Sequence changes in an antibody Fv modelled against a DUF7352 domain-containing protein

The target was a DUF7352 domain-containing protein from Bacillaceae, possibly a single domain of it.

Target sequence (residues cited without a prefix): MKSIFKYNLKLVLTQNLELPEGAKVLSVANQKDQLVLWAIVDPKVKEMDDYTVVIGTTGDPLLDTASYMDFIGTVMFDNDTFVAHVFCEKL

Starting Fv (heavy chain H: and light chain L:, each numbered sequentially): VH: QVQLVQSGAEVKKPGASVKVSCKASGYTFTIYWINWVRQAPGQGLEWMGEINMNFRYTYYDEKFQGRVTMTRDTSISTAYMELSRLRSDDTAVYYCARSESFGDSGAAYWGQGTTVTVSS VL: DIQMTQSPSFLSASVGDRVTITCRASQSIDSYLAWYQQKPEKAPKRLIYKASTLDSGVPSRFSGSGSGTEFTLTISSLQPEDFATYYCQQGVSLPFTFGQGTKLEIK

The predicted pose of the binder on its target:
Amino acid sequence: MKSIFKYNLKLVLTQNLELPEGAKVLSVANQKDQLVLWAIVDPKVKEMDDYTVVIGTTGDPLLDTASYMDFIGTVMFDNDTFVAHVFCEKL
Amino acid sequence: QVQLVQSGAEVKKPGASVKVSCKASGYTFTIYWINWVRQAPGQGLEWMGEINMNFRYTYYDEKFQGRVTMTRDTSISTAYMELSRLRSDDTAVYYCARSESFGDSGAAYWGQGTTVTVSS
Amino acid sequence: DIQMTQSPSFLSASVGDRVTITCRASQSIDSYLAWYQQKPEKAPKRLIYKASTLDSGVPSRFSGSGSGTEFTLTISSLQPEDFATYYCQQGVSLPFTFGQGTKLEIK
Repeated sequence: MKSIFKYNLKLVLTQNLELPEGAKVLSVANQKDQLVLWAIVDPKVKEMDDYTVVIGTTGDPLLDTASYMDFIGTVMFDNDTFVAHVFCEKL
Repeated sequence: QVQLVQSGAEVKKPGASVKVSCKASGYTFTIYWINWVRQAPGQGLEWMGEINMNFRYTYYDEKFQGRVTMTRDTSISTAYMELSRLRSDDTAVYYCARSESFGDSGAAYWGQGTTVTVSS
Repeated sequence: DIQMTQSPSFLSASVGDRVTITCRASQSIDSYLAWYQQKPEKAPKRLIYKASTLDSGVPSRFSGSGSGTEFTLTISSLQPEDFATYYCQQGVSLPFTFGQGTKLEIK
């Protein structure tokens, strides 16, 4: 049986994220100032896959590799003055 | 103009704790972090962790995990770093430093440093 | 963790010399490198960010270059006030590690 799980992301340029094997990344959101990622997972799966998450801000240079990664969504903070664009790729 | 002012020097015995403060002044239009960086005598700079001054994000270098606590009081624009179970090799100057956005450009503003001496 | 290795660790030079300090990252950091100058008993001062962008008020004799894993700080004509220790720092991923430092002294 698959479920949708929430994963907290860091407010950093790059980070590693581990998800159960076979996970499907859905979306990102701002939940009470916490950047979160939602994914479909099978809770019984013990094996983990590594994902790279890259975050860019509007108007700033983007990491070279991010242009080839899956775009997941845009999240706004601080009365829409801090804007995070989230990219994700399975390693 | 952005300024960071730290609390004064401390002398501690092994096993004690120390809490250093860092008051930020000056106006800002973006999210910012207070980083804590230490420097043992004659040694290089060592990043310890950071705390966001807008939101509830705090990150520590793994080597300090379990001994360091970074907190903030946003009403007075002040960050704190507490290091517990002090050892002689924790003797260092402790700096606070301000970075912006993701901290990806490093820190443009630095406090004056706080000397912590740990001796028996 | 991304390791940052500076070379040389120690450099002796004369006023007027062109000086180059290198910083190598253990994995790509794109252009997210900062350079700092630190004088004895003083806090570090950021000179350069994003590998090549000079901070406001930094003399134009300082320049930075590189991307990926190899970076250089260059002082085109060394001045007496440039004798200090220089550090690089990566800003791409936690923890934001520093290089071990390069001490630049007068010959």

All structures and binding outcomes came from predicting each complex and assessing its interface, not from measurement.

The mutant H:F55W+H:F102Y was much less likely to bind than the starting design, by the model. H:F55 in CDR-H2 had rested against D33, F77 and D78, while H:F102 in CDR-H3 occupied a largely hydrophobic patch formed by L11, V12, L13, I55, T57 and F82. The mutant could not be placed reliably. Burying a hydroxyl in that patch may have been costly, but the bulkier tryptophan could also have been responsible.

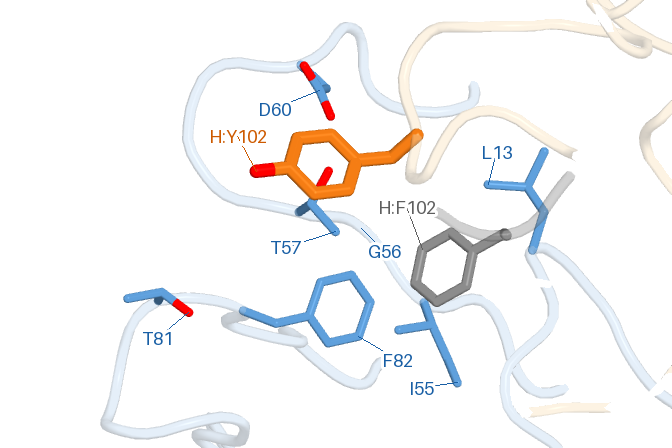
H:F102Y overlaid on the earlier pose near L13, I55, T57 and F82, with the old side chain gray, the new one orange and target residues blue. The close-ups each come from a single predicted structure, whose polar contacts are dashed; the description keeps to bonds found in a majority of the models.

L:V92Y+L:L94K, both in CDR-L3, gave a much poorer predicted binder. L:V92 had contacted L13 and L63 and hydrogen-bonded to T14 through its backbone, and L:L94 had lain against V12. No dependable binding arrangement emerged, suggesting that this nonpolar surface accommodated the large ring or the charge poorly.

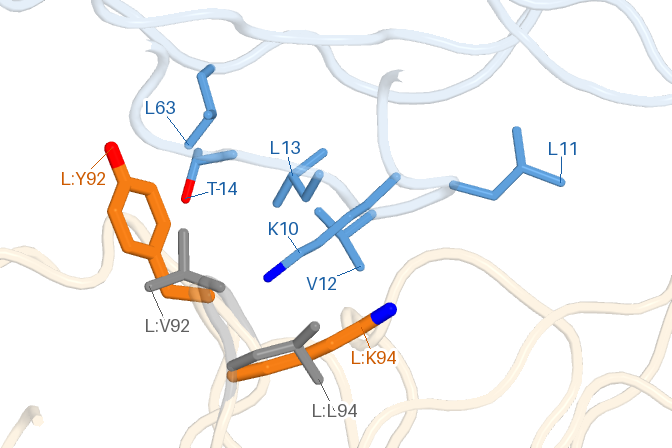
L:V92Y+L:L94K overlaid on the earlier pose, beside target residues K10 to T14 and L63.

H:F55I+L:Y32F was predicted to bind more tightly and became the best design so far. The smaller, branched H:I55 still reached D33, F77 and D78. In CDR-L1, removing the tyrosine hydroxyl exchanged a hydrogen bond to the P61 backbone for packing against P61, with L13 and L63 still in contact. Nearby, the H:R56 backbone gained hydrogen bonds to D33 and Q34, while H:Y57 lost its bonds to the D33 and L35 backbones. Either change could have supplied the benefit.

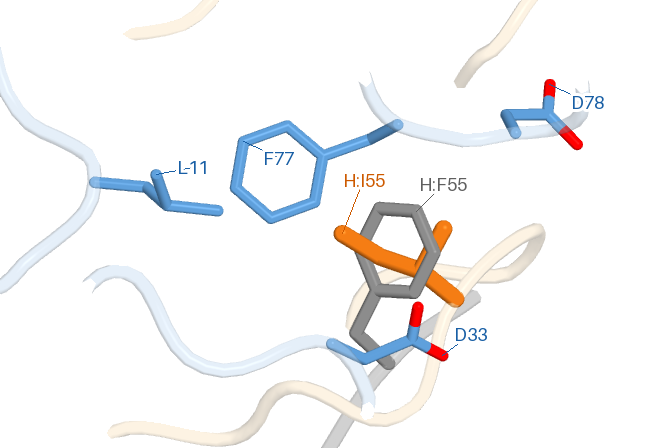
H:F55I with target residues L11, D33, F77 and D78.

Computed binding went up again with H:F102L+L:L94Y, and both changes were carried forward. H:L102 kept the phenylalanine's contacts except I55, so the hydrophobic patch did not appear to require a ring. L:Y94 met K10 and V12, as the leucine had in the preceding design, perhaps covering them more fully with its broad face. The similar contacts left the gain largely unexplained.

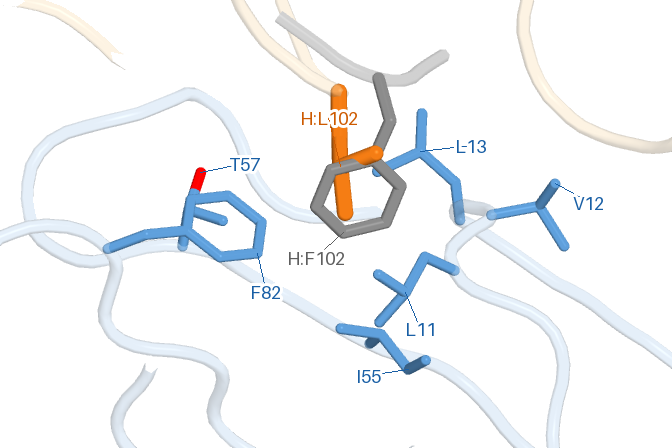
H:F102L among target residues L11, V12, L13, I55, T57 and F82.

With H:W33L+H:G103Y, computed binding fell far below that of the best design so far. H:W33 in CDR-H1 had leaned on F82, and H:G103 in CDR-H3 had only grazed L13. The mutant's position on the target was uncertain. Leucine may have been too small to replace the indole, or the loop may have needed glycine's flexibility and lack of bulk.

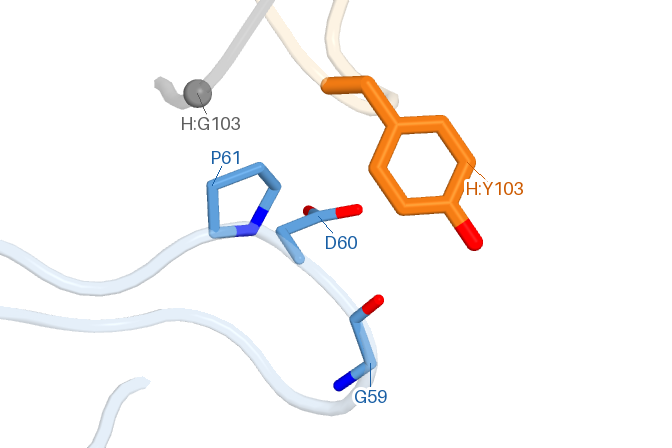
H:G103Y overlaid on the earlier pose, near target residues G59, D60 and P61.

L:G91R+L:S93F left predicted binding about the same and was not kept. L:R91 only skimmed V12 and L13, much as glycine had skimmed L13, and L:F93 took over the serine's contact with T14. L:Y94 gained a hydrogen bond to the L11 backbone, but L:V92 lost its backbone bond with L13. These CDR-L3 positions seemed to accept large side chains without net benefit.

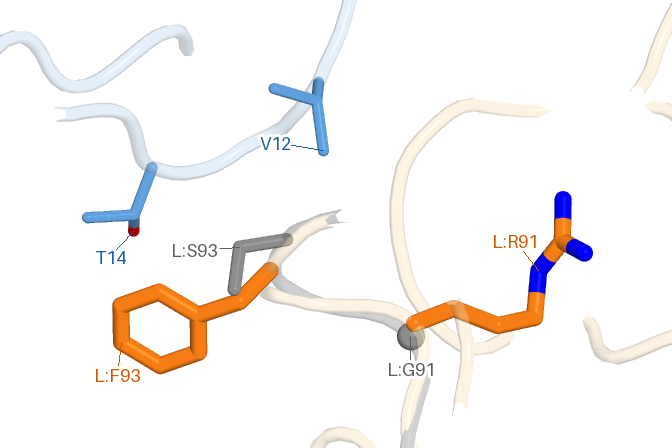
L:G91R+L:S93F beside target residues V12 and T14.

The mutant H:N54I+H:L102W was predicted to bind much more weakly. H:I54 in CDR-H2 stayed against D78, and H:W102 added I55 to the leucine's contacts, while the H:R56 backbone lost its bond to D33. A nonpolar group beside the D78 carboxylate, or an indole too large for the patch, might have outweighed the added contact.

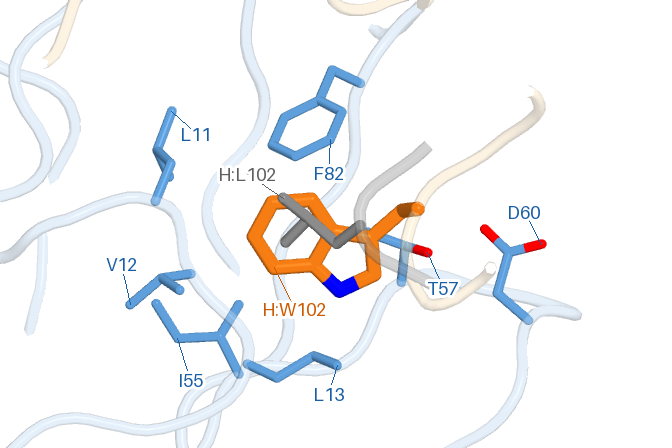
H:L102W with target residues L11 to L13, I55, T57, D60 and F82.

By the model, H:N54S+L:V92M was far less likely to bind. H:N54 had touched D78, and L:V92 had lain along L13 and T14, pairing with them backbone to backbone. The prediction did not settle on a trustworthy complex. Valine favors the extended conformation used in such pairing, which methionine may have supported less well, and serine may have been too short for D78.

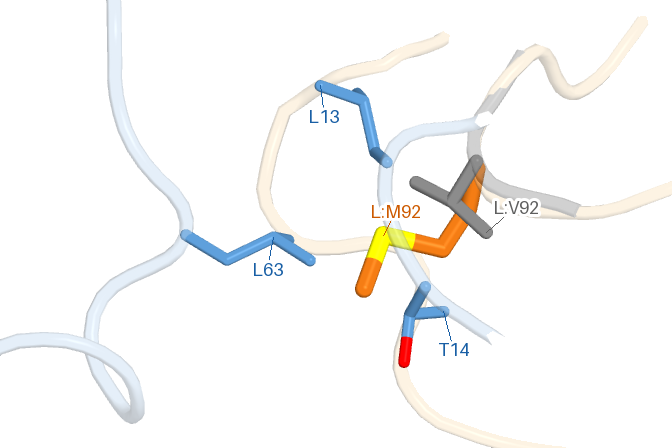
L:V92M overlaid on the earlier pose, with target residues L13, T14 and L63.

H:N54H+L:F32I was a much poorer predicted binder. The L:F32 ring had spanned L13, P61, L62 and L63, and H:N54 had adjoined D78. With no reliable placement, the new contacts could not be read. Isoleucine plausibly covered less of that surface than a flat ring, although the histidine could also have contributed.

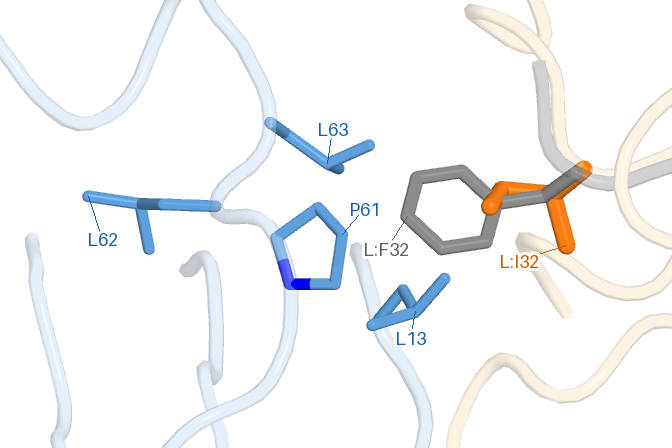
L:F32I with target residues L13, P61, L62 and L63.

Computed binding dropped sharply with H:R56P+L:Y94L. H:P56 still touched D33 but lacked the backbone hydrogen bonds to D33 and Q34, consistent with proline's constrained backbone and missing amide hydrogen. L:L94 retained K10 and V12, though it undid part of an earlier favorable pair. H:Y57 also moved its hydrogen bond from the L11 backbone to that of L35.

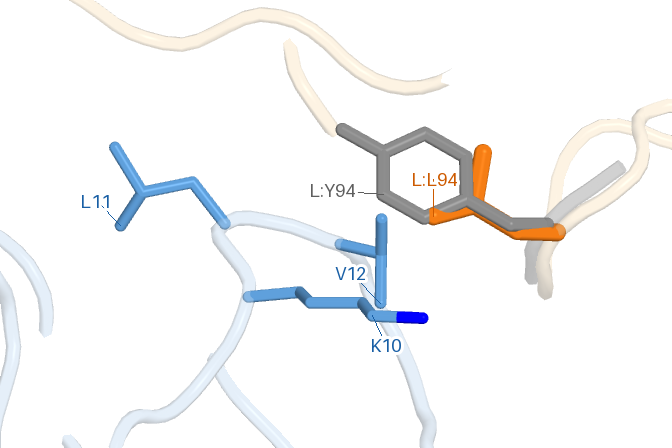
L:Y94L beside target residues K10, L11 and V12.

L:D30L+L:S93H was expected to bind far more weakly. L:D30 in CDR-L1 had contacted L63 and D64 and hydrogen-bonded to the D64 backbone, despite their like charges. The mutant adopted a different pose, with L:L30 only brushing L13, T57, D60 and F82, and L:H93 scarcely reaching T14. The aspartate's hydrogen bond may have mattered more than its charge repulsion.

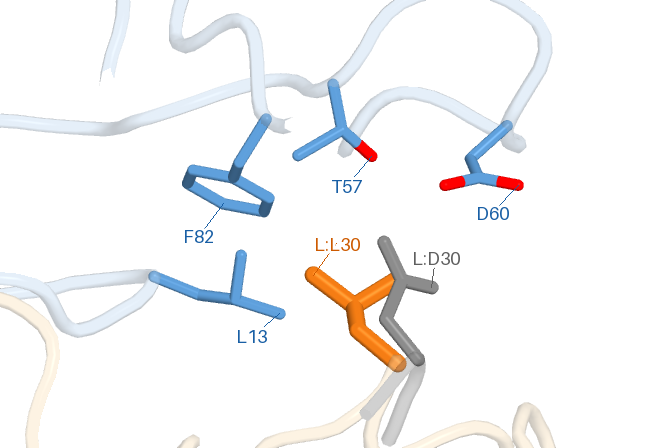
L:D30L near target residues L13, T57, D60 and F82, with the old binder overlaid on the new pose.

For H:R56K+L:Y94M, modelled binding went down steeply. Lysine preserved the positive charge but made no stable target contact, giving up D33 and Q34. The flexible L:M94 held V12 but not K10, and the backbone bond between L:V92 and L13 disappeared. Charge alone seemed insufficient to hold the contacts of H:R56.

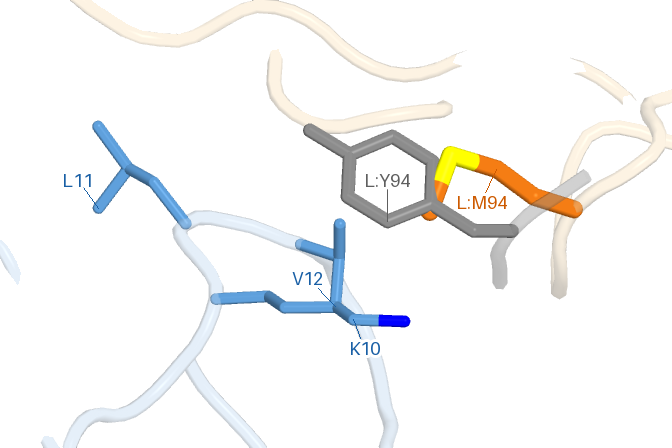
L:Y94M beside target residues K10, L11 and V12.

H:F29P+H:S101H was a better predicted binder and became the best design so far. Neither phenylalanine nor proline at H:29 in CDR-H1 made a lasting target contact, and H:H101 in CDR-H3 hydrogen-bonded to D60 as serine had. H:L102 lost contact with V12, and L:D30 its packing against D64. The contacts did not explain the gain, which might have reflected a stiffer CDR-H1 or better geometry at D60.

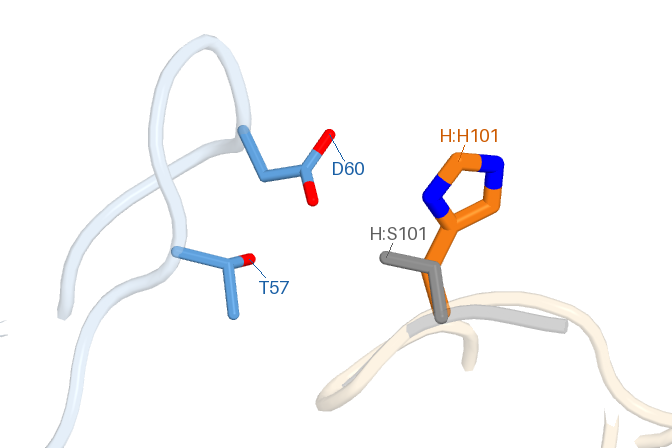
H:S101H with target residues T57 and D60.

The mutant H:W33F+H:R56N was predicted to bind much more weakly than this new design. The smaller H:F33 ring still met F82, but H:N56 no longer engaged the target. Its neighbors also lost contacts: H:I55 with D78, H:Y57 with the L11 backbone and H:Y59 with K10. New contacts elsewhere, including H:T30 with T81, apparently did not offset this loosening of CDR-H2.

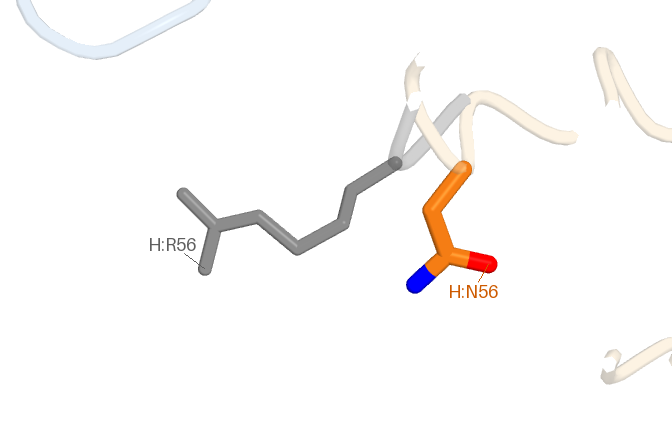
H:R56N with the old binder overlaid on the new pose and no target residue near enough to be drawn.

H:N54Y+L:K50M lowered computed binding greatly. H:N54 had been hydrogen-bonded to D78, whereas the longer H:Y54 bonded to D33 and lay against D33 and F77. H:R56 lost its hold on D33, and H:I55 lost D78. Because L:M50 in CDR-L2 preserved the lysine's contact with P61, the rearrangement around CDR-H2 seemed the likelier cause.

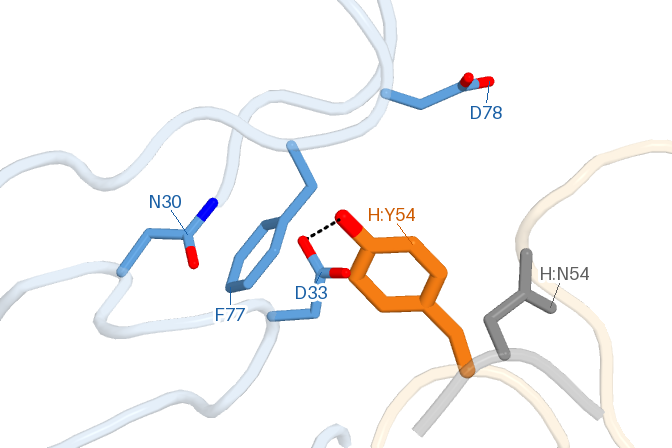
H:N54Y near target residues N30, D33, F77 and D78, with the old binder overlaid on the new pose.

H:I55R+H:R56K was much less likely to bind, by the model. H:R55 formed a salt bridge with D33 and kept F77, but no longer reached D78. H:K56 again lacked stable contact, and L:V92 lost both packing and backbone pairing with L13. The new ion pair appeared not to compensate for these losses.

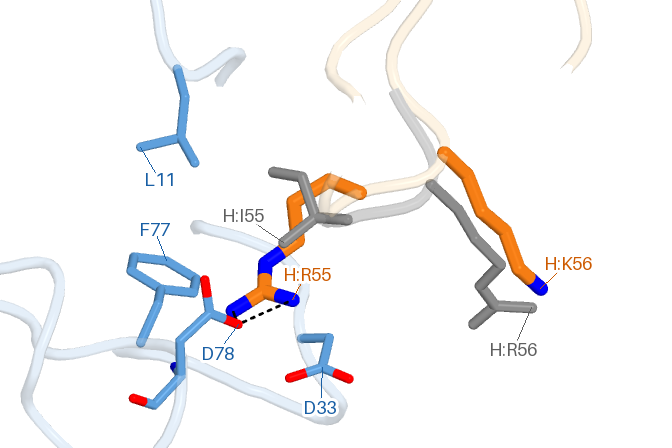
H:I55R+H:R56K near target residues L11, D33, F77 and D78, with the old binder overlaid on the new pose.

H:Y57L+H:L102F gave a poorer predicted binder. H:L57 remained against L11 but, lacking a hydroxyl, lost the hydrogen bond to its backbone. H:F102 added V12 to the leucine's contacts, while the bond from H:H101 to D60 and the contact of H:W33 with F82 vanished. The lost polar interactions may have been worth more than the extra nonpolar contact.

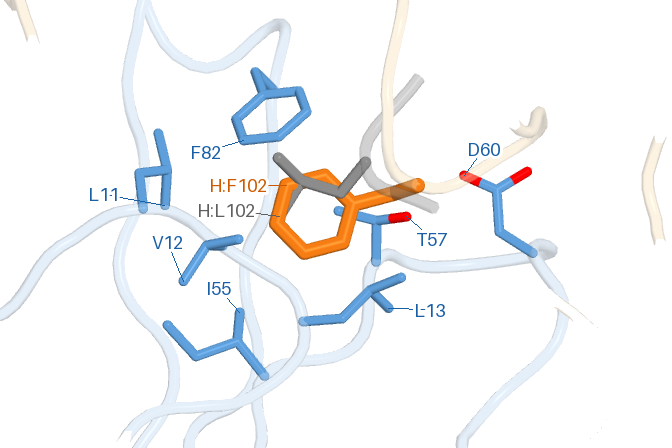
H:L102F with target residues L11 to L13, I55, T57, D60 and F82.

Computed binding was essentially unchanged by L:G91S+L:S93N, which was not adopted. L:S91 stayed at the fringe of L13. L:N93 kept the T14 contact and added a hydrogen bond to its backbone, but H:H101 lost its bond to D60, possibly cancelling any benefit.

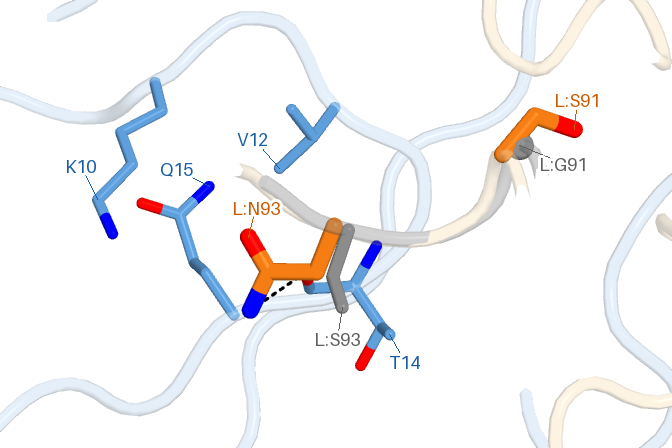
L:G91S+L:S93N with target residues K10, V12, T14 and Q15.

The best design overall carried H:F29P+H:F55I+H:S101H+H:F102L+L:Y32F+L:L94Y. It was a far better predicted binder than the starting Fv, and its interface was modelled with confidence.

Final sequence: VH: QVQLVQSGAEVKKPGASVKVSCKASGYTPTIYWINWVRQAPGQGLEWMGEINMNIRYTYYDEKFQGRVTMTRDTSISTAYMELSRLRSDDTAVYYCARSEHLGDSGAAYWGQGTTVTVSS VL: DIQMTQSPSFLSASVGDRVTITCRASQSIDSFLAWYQQKPEKAPKRLIYKASTLDSGVPSRFSGSGSGTEFTLTISSLQPEDFATYYCQQGVSYPFTFGQGTKLEIK

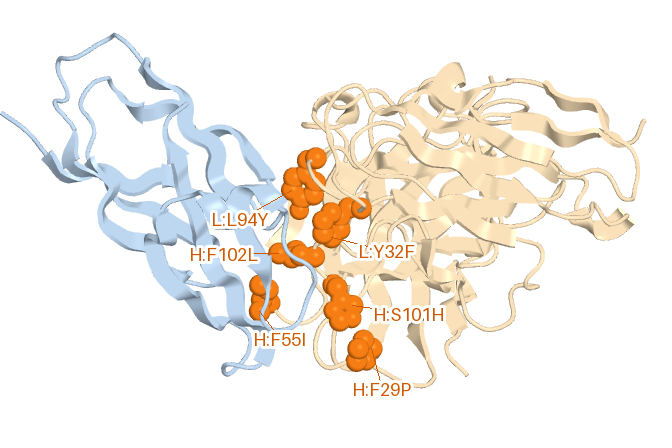
The whole final complex, with the target pale blue, the binder pale orange and side chains that differ from the start as orange spheres.

Because changes were made in pairs, preferences at single positions remained inferences. The predictions favored nonpolar side chains of moderate size over the target's hydrophobic surface: leucine at H:102 against L11, L13, I55, T57 and F82, isoleucine at H:55 beside F77, and valine at L:92, its backbone paired with L13 and T14. They favored aromatic rings alongside these, with L:F32 on L13, P61 and L63, L:Y94 on K10 and V12, and H:W33 on F82. The preferred hydrogen bonds joined H:N54 to D78, the H:R56 backbone to D33 and Q34, H:Y57 to the L11 backbone, H:H101 to D60 and L:D30 to the D64 backbone. L:91 and L:93 tolerated varied side chains without gain. The predictions argued against larger rings at H:102, bulkier residues at L:92, replacing H:N54 or H:R56, and trading established hydrogen bonds for extra hydrophobic contact or a new salt bridge.